The target was a DUF6457 domain-containing protein from Corynebacterium.

Target sequence: MSGAQEGTGPGRKTAQSAKTLKPAKTAKIKAAPEEVAASTWLTTVTSTLDVDPQVLHATIKDVLDLTSIVAHEHSRPAAPVTAFLAGLAAGQRTSGGTHAEQIEAIQQHLAHLADLARGTR

Starting nanobody (both chains numbered sequentially): QVQLQESGGGLVEAGGSLRLSCLGSGLISTLVEVGWFRQAPGKEREFVASIIMLFGTTNYADSVKGRFTISRDNAKNTVYLQMSSLKPEDTAVYYCAGLDARGREVWGQGTQVTVSS

The two are predicted to dock like this:
């Protein structure tokens, strides 16, 4: 591995939360360190729990939107628990199903709970 | 363990357009960040563009802003670089590179882009 990569690209070490692709001396990139840190952690979580990354990628925005709505309209402690319950319910409903079925169920529950959270303000 | 393969390079006239593709041999969405770099003869490899795969956040070198667009299509397991308003100075070997969750870099073999004036 190292031999094939040494002729084509530079290696880089960074702080855990700020690790990004780094250019050579002639260009700068602007990283989003929080997004990189979150991506790194969630990639580890999906691998550890054997969750398909496509499920994470397809649902993360909806999860974040729901937790933001619940935190704002109800309470901060409720936000992560609401998202957890949505995932639990979707998992129970789609046991043995395809990733597409899991994604659809998750998205349906997240959308439903977001509407509920907005409507009970 | 994702391997990257570039395609779409070629000869194009100045002012023209070209789209490069970076196909993963495993799920490219498991990479934290995917980017494009280029190396012209006698010059150091330079950053062109990158995308943070989970969030879709993009970054560009100043020399390509407004002309190049990086995008992803997870269903096709591919990251794209759409190049427009090409200039002779864009002539280079273009490399797709990724950063995995362990901080390891993976690089493609490169694709030649030649912009004639």
């Amino acid at each position: 591995m190292s031999g094939a990569q040494e002729g084509t690209g530079p290696g880089r070490k960074t702080a855990q939360s700020a690790k990004t692709l780094k250019p050579a001396k002639t260009a700068k990139i602007k990283a989003a360190p929080e997004e990189v840190a979150a991506s790194t952690w969630l990639t580890t979580v999906t691998s550890t729990l054997d969750v398909d990354p496509q499920v994470l990628h397809a649902t993360i925005k909806d999860v974040l939107d729901l937790t933001s709505i619940v935190a704002h309209e109800h309470s901060r402690p409720a936000a992560p628990v609401t998202a957890f319950l949505a995932g639990l319910a979707a998992g129970q409903r789609t046991s043995g199903g395809t990733h597409a079925e899991q994604i659809e169920a998750i998205q349906q529950h997240l959308a439903h709970l977001a509407d509920l959270a907005r409507g009970t303000r | 363990q994702v391997q990257l393969q570039e395609s779409g390079g070629g000869l194009v006239e100045a002012g023209g357009s070209l789209r490069l593709s970076c196909l993963g041999s495993g799920l490219i969405s498991t990479l934290v960040e995917v980017g494009w770099f280029r190396q012209a003869p006698g010059k150091e490899r330079e950053f062109v563009a990158s995308i943070i795969m989970l969030f879709g956040t993009t970054n560009y070198a100043d020399s390509v802003k407004g002309r190049f667009t990086i995008s992803r299509d997870n269903a096709k397991n591919t990251v794209y670089l759409q190049m427009s308003s090409l200039k002779p100075e864009d002539t280079a070997v273009y490399y797709c590179a990724g950063l995995d969750a362990r901080g390891r870099e993976v690089w493609g073999q490169g694709t030649q882009v030649t912009v004639s004036s």

All structures and binding outcomes here were computed; none was measured.

## Mutant 1: T30S+R104D

The binder's Thr30, in CDR1, rested against target Pro53, while Arg104 in CDR3 had no lasting contact. The pair was expected to make little difference, and the starting design remained the incumbent. The pose shifted, and neither new residue held onto the target, suggesting that the Pro53 contact was dispensable.

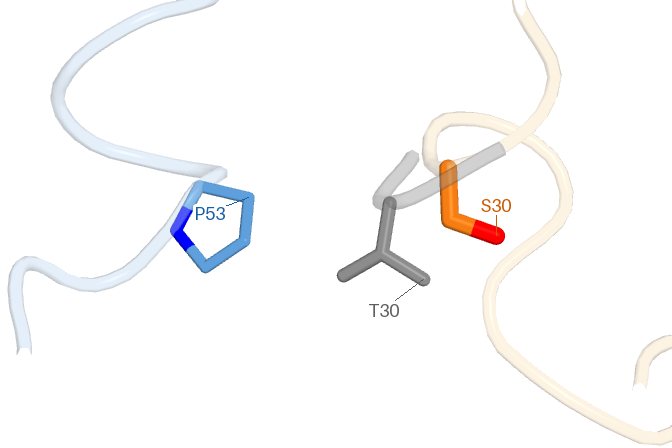
T30S beside target Pro53, with the old side chain gray, the new one orange and target residues blue. The close-ups each come from a single predicted structure, whose polar contacts are dashed; the discussion ignores those that don't recur across predictions.

## Mutant 2: S29A+L54F

In CDR1, Ser29 lay against target His57 and hydrogen-bonded to it through the backbone. Leu54 in CDR2 sat among the target's helical residues Ser39, Leu42, Leu56, His57 and Ile60. These mutations were expected to hurt and were dropped. No reliable pose emerged. A ring might have crowded the leucine's pocket, but the mutations were not separated.

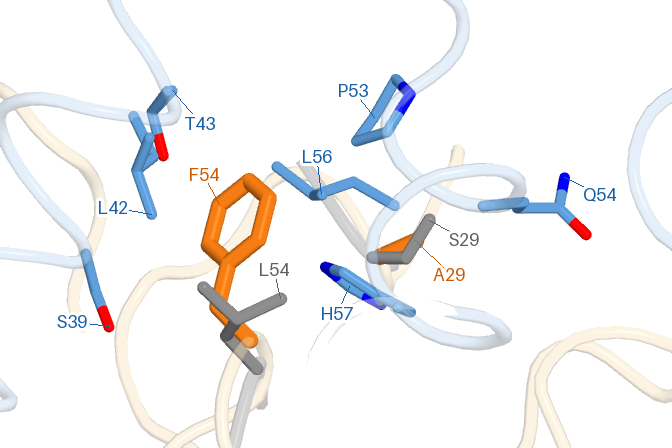
L54F and S29A with target Ser39, Leu42, Pro53, Leu56 and His57.

## Mutant 3: L54I+E105A

The pocket-filling Leu54 was changed along with CDR3's Glu105, which only grazed target Gln5 and Arg12. Expected to hurt binding, the pair was set aside. The model could not place this mutant with confidence. Isoleucine branches closer to the backbone than leucine and may have fitted less well, though E105A could have contributed.

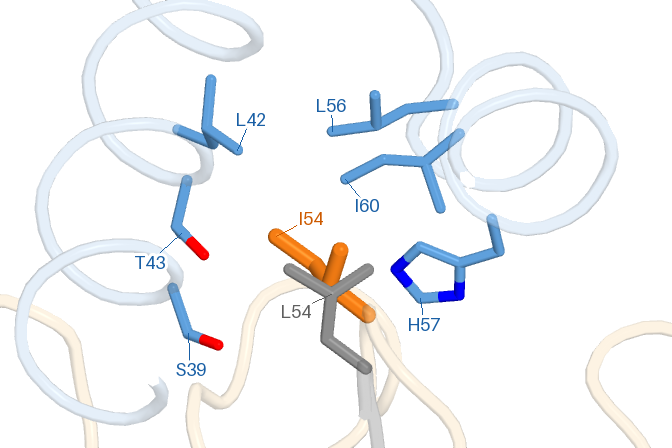
L54I among target Ser39, Leu42, Leu56, His57 and Ile60.

## Mutant 4: T30S+M53Q

Binder Thr30 touched target Pro53, and Met53 in CDR2 brushed target His57. The combination was expected to hurt, so the incumbent stayed. Its pose was uncertain. T30S had been tolerated in mutant 1, which cast suspicion on the polar glutamine, but M53Q was not tested alone and methionine's light contact explained little.

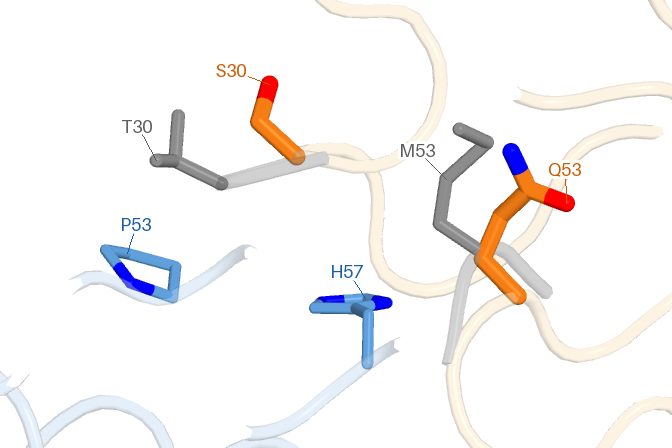
M53Q and T30S near target Pro53 and His57.

## Mutant 5: L54H+L99F

Leu54 occupied its largely nonpolar pocket, while Leu99 in CDR3 lay along target Lys19, Thr20 and Leu21. Replacing both was expected to hurt badly, and neither mutation was kept. No dependable pose was found. Burying a polar histidine and enlarging residue 99 could each have been costly.

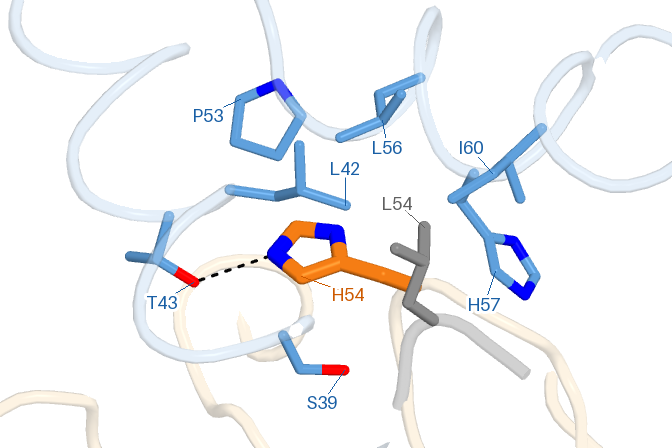
L54H with target Ser39, Leu42, Leu56, His57 and Ile60.

## Mutant 6: R104D

Binder Arg104, which had no persistent partner on the target, was now mutated alone. The charge reversal was expected neither to help nor to hurt, and was not retained. The pose moved, but aspartate found no steady partner either, so charge here appeared unimportant.

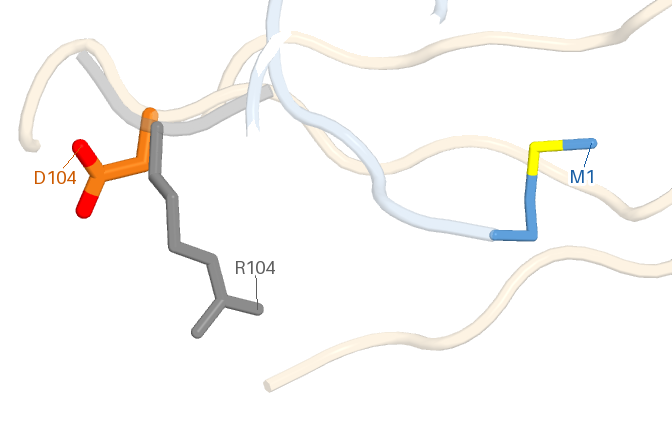
R104D shown with target Met1.

## Mutant 7: G35S+F55I

Gly35 in CDR1 lightly touched target Leu21, and Phe55 in CDR2 leaned on target Glu35, Ala38 and Ile60. Together the mutations were expected to hurt severely and were discarded. The binding geometry was unresolved. Isoleucine may have covered less helical surface than the flat ring, or serine may have lacked room where glycine had been.

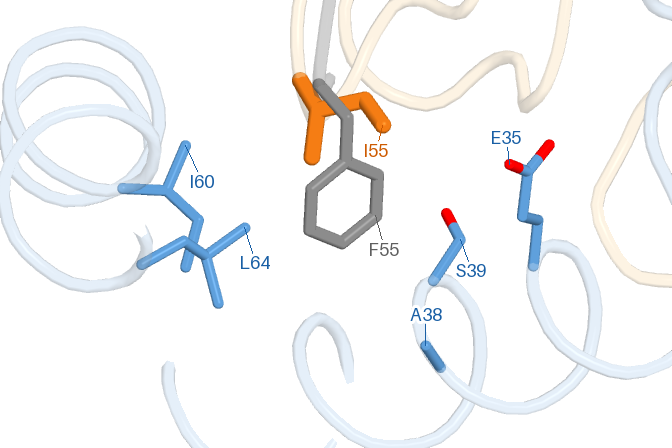
F55I with target Glu35, Ala38, Ser39, Ile60 and Leu64.

## Mutant 8: I52H

In CDR2, Ile52 packed against target Glu35 and Val36. Histidine in its place was expected to hurt, leaving the incumbent unchanged. Although no trustworthy pose was obtained, a polar ring was plausibly a poor substitute for an aliphatic side chain next to valine.

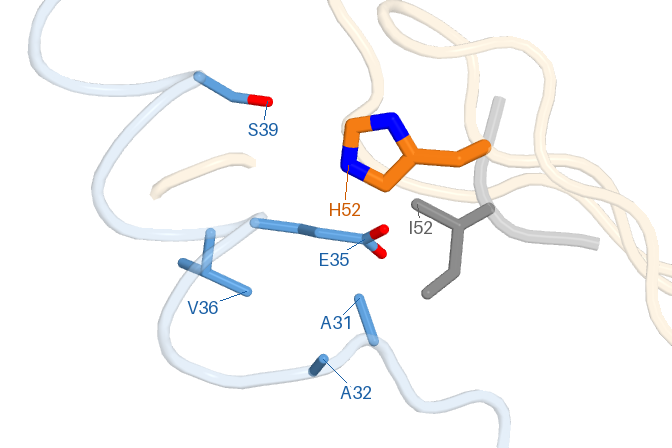
I52H near target Ala31, Glu35, Val36 and Ser39.

## Mutant 9: V32D+L54F

Val32 in CDR1 met target Val36 and Ser39, the latter also bordering the pocket of binder Leu54. This mutant was expected to hurt greatly and went no further. It could not be positioned reliably. The loss exceeded that of mutant 2, which shared L54F, perhaps because aspartate brought charge to a close-packed surface.

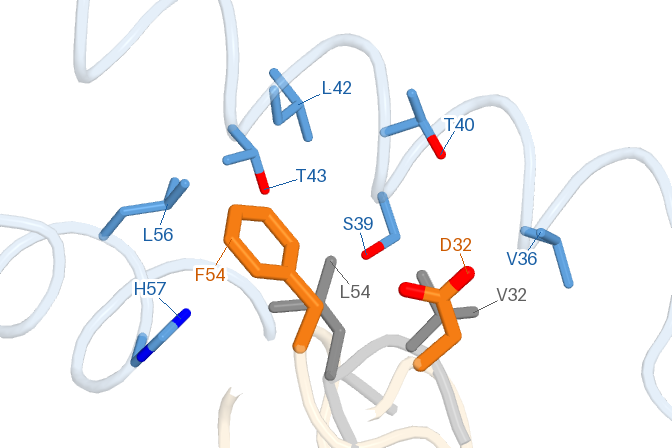
L54F and V32D with target Val36, Ser39, Thr40, Leu42 and His57.

## Mutant 10: T30L+V106Y

Binder Thr30 contacted target Pro53, whereas Val106 in CDR3 had no stable contact. Binding was expected to stay about the same, so neither mutation was adopted. Leu30 still met Pro53, and Tyr106 gained no lasting partner. Both positions seemed peripheral enough to accept extra bulk without benefit.

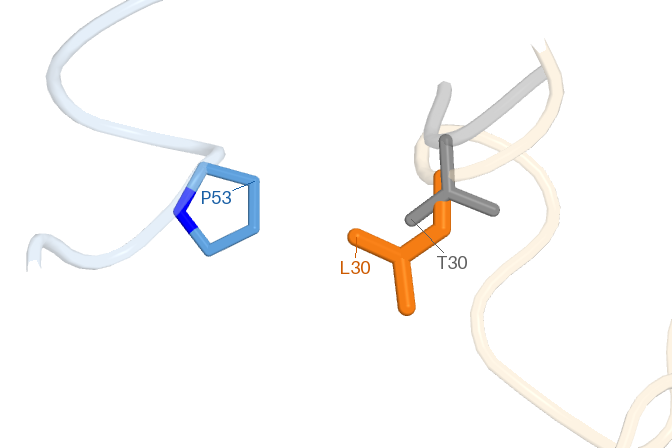
T30L beside target Pro53.

## Mutant 11: E33L

Glu33 in CDR1 lay against target Leu21 and hydrogen-bonded to its backbone. The mutation was expected to help, and this mutant became the incumbent. In a shifted pose, Leu33 packed against target Ile29 and Ala31, while binder Phe55 gained contact with target Ser39. Exchanging a carboxylate for a hydrocarbon probably let this nonpolar part of the target loop settle against the binder, outweighing the lost hydrogen bond.

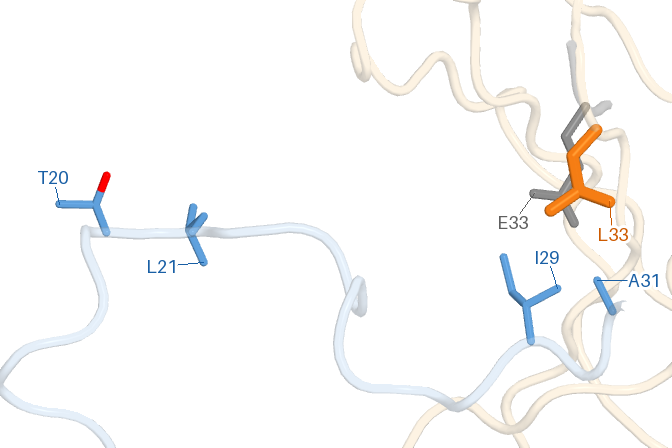
E33L with target Thr20, Leu21, Ile29 and Ala31.

## Mutant 12: L54K

In the new incumbent, Leu54 still sat among target Ser39, Leu42, Leu56, His57 and Ile60. Lysine was expected to hurt heavily and was rejected. No convincing pose resulted. As a lone mutation, it showed that position 54 itself mattered, probably because burying a charge among leucines and isoleucine is costly.

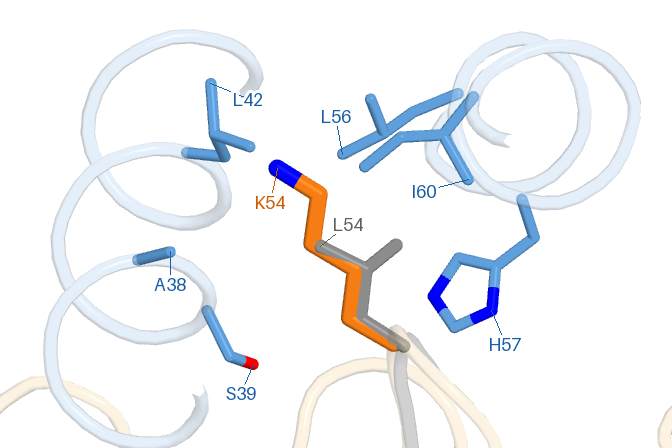
L54K, laid onto the earlier design's pose, with target Ser39, Leu42, Leu56, His57 and Ile60.

## Mutant 13: I52G

Binder Ile52 now touched target Ala31, Glu35 and Val36. Removing its side chain was expected to hurt, and isoleucine was retained. Gly52 scarcely reached Glu35, and the pose moved. Binder Val32 and Leu54 picked up contacts with target Glu35, but binder Phe47 lost target Ile29, and binder Ser50 lost its hydrogen bond to the backbone of target Lys30. Taken with I52H, this suggested a need for nonpolar bulk here.

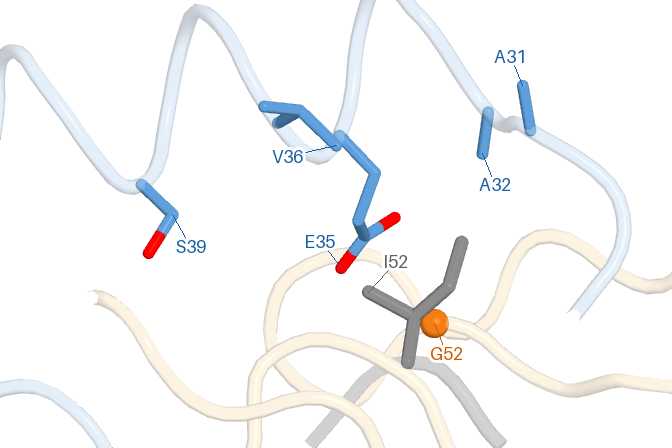
I52G near target Ala31, Glu35, Val36 and Ser39.

## Mutant 14: V32H+M53T

Binder Val32 rested on target Ser39 and Thr40, and binder Met53 made a backbone hydrogen bond with target His57. Expected to hurt substantially, the pair was abandoned. The pose could not be established. Histidine may have been too large or polar, and threonine may have disturbed CDR2; either fitted the earlier losses involving these positions.

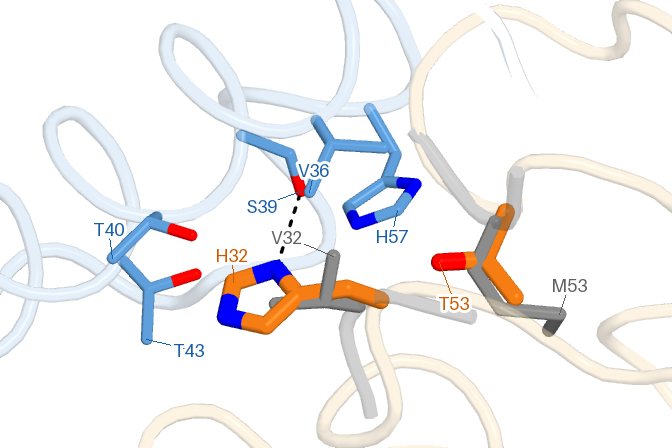
V32H and M53T with target Val36, Ser39, Thr40 and His57.

## Mutant 15: S29G+L54F

Binder Ser29 touched target His57, which also lined the pocket around Leu54. The two mutations were expected to hurt and were not carried forward. In the altered pose, Gly29 only skimmed target Pro53. Phe54 reached target Thr43 and Pro53 but lost Ile60, suggesting that the ring sat differently from leucine. Its share of the loss remained unknown.

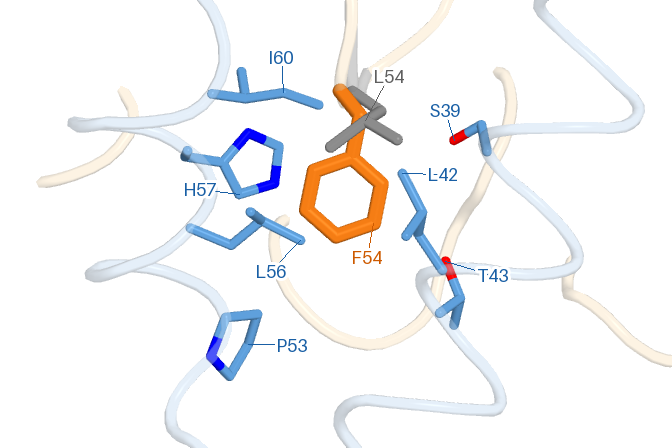
L54F, with the old binder laid onto the new pose, among target Leu42, Thr43, Pro53, His57 and Ile60.

## Mutant 16: S29F+E105L

Binder Ser29 lay against target His57, while Glu105 had no steady contact. This pair was expected to help and joined E33L in the incumbent. The pose shifted, with Phe29 covering target Pro53, Gln54 and His57 and making a backbone hydrogen bond to His57. Leu105 grazed target Ile29, and framework Phe37 gained target Lys28. Broader nonpolar packing was a plausible reason, though neither mutation could be credited alone.

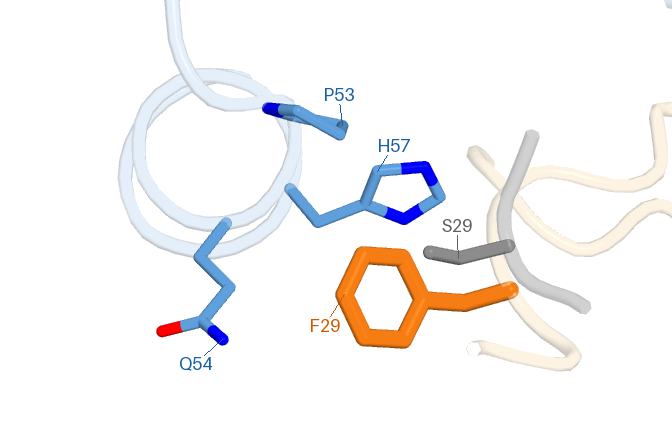
S29F with target Pro53, Gln54 and His57.

## Mutant 17: F29I+L105Y

Binder Phe29 spanned target Pro53, Gln54 and His57, and Leu105 made only a glancing contact with target Ile29. The mutations were expected to help, and both were kept. Binder Ile29 preserved the phenylalanine's contacts, including the backbone hydrogen bond, although neighboring Thr30 lost target Pro53. Tyr105 packed against target Ile29 and hydrogen-bonded to its backbone. That added grip may have explained the gain, but the mutations were only tested together.

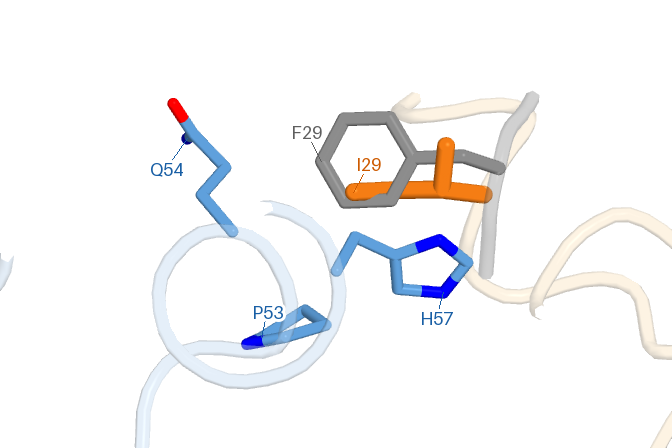
F29I, with the old binder laid onto the new pose, beside target Pro53, Gln54 and His57.

## What the predictions favored

The best design was mutant 17, carrying S29I+E33L+E105Y relative to the start. It had a confidently modelled interface and was expected to bind far better than the starting nanobody.

Final sequence: QVQLQESGGGLVEAGGSLRLSCLGSGLIITLVLVGWFRQAPGKEREFVASIIMLFGTTNYADSVKGRFTISRDNAKNTVYLQMSSLKPEDTAVYYCAGLDARGRYVWGQGTQVTVSS

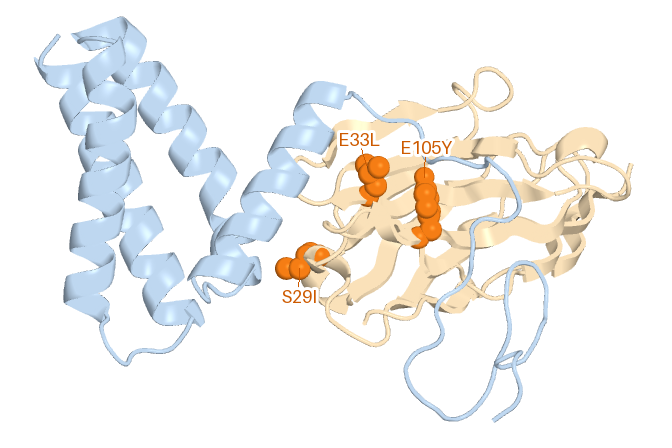
The final complex, with the target pale blue, the binder pale orange and side chains that differ from the start as orange spheres.

On the target's helices, the predictions favored nonpolar side chains of well-matched shape. Binder Leu54 filled the pocket around target Leu42, Leu56 and Ile60, with Phe55 alongside. Binder Ile52 covered target Ala31, Glu35 and Val36, Val32 met target Ser39 and Thr40, and Thr57 hydrogen-bonded to target Glu35. At binder position 29, isoleucine or phenylalanine reached across target Pro53, Gln54 and His57.

Along the target loop, they favored hydrophobic packing combined with hydrogen bonds to the backbone. Binder Leu33, Phe37, Phe47 and Tyr105 surrounded target Ile29, while Tyr105 and Ser50 bonded to the backbone of target Ile29 and Lys30, respectively. Of the retained mutations, only E33L was tested alone.

The predictions argued against lysine at binder position 54, glutamate at 33, and histidine or glycine at 52. Other replacements of Leu54, and changes to Val32, Gly35, Met53, Phe55 or Leu99, appeared only in pairs expected to hurt and called for caution. The substitutions tried at 30, 104 and 106 offered no expected benefit.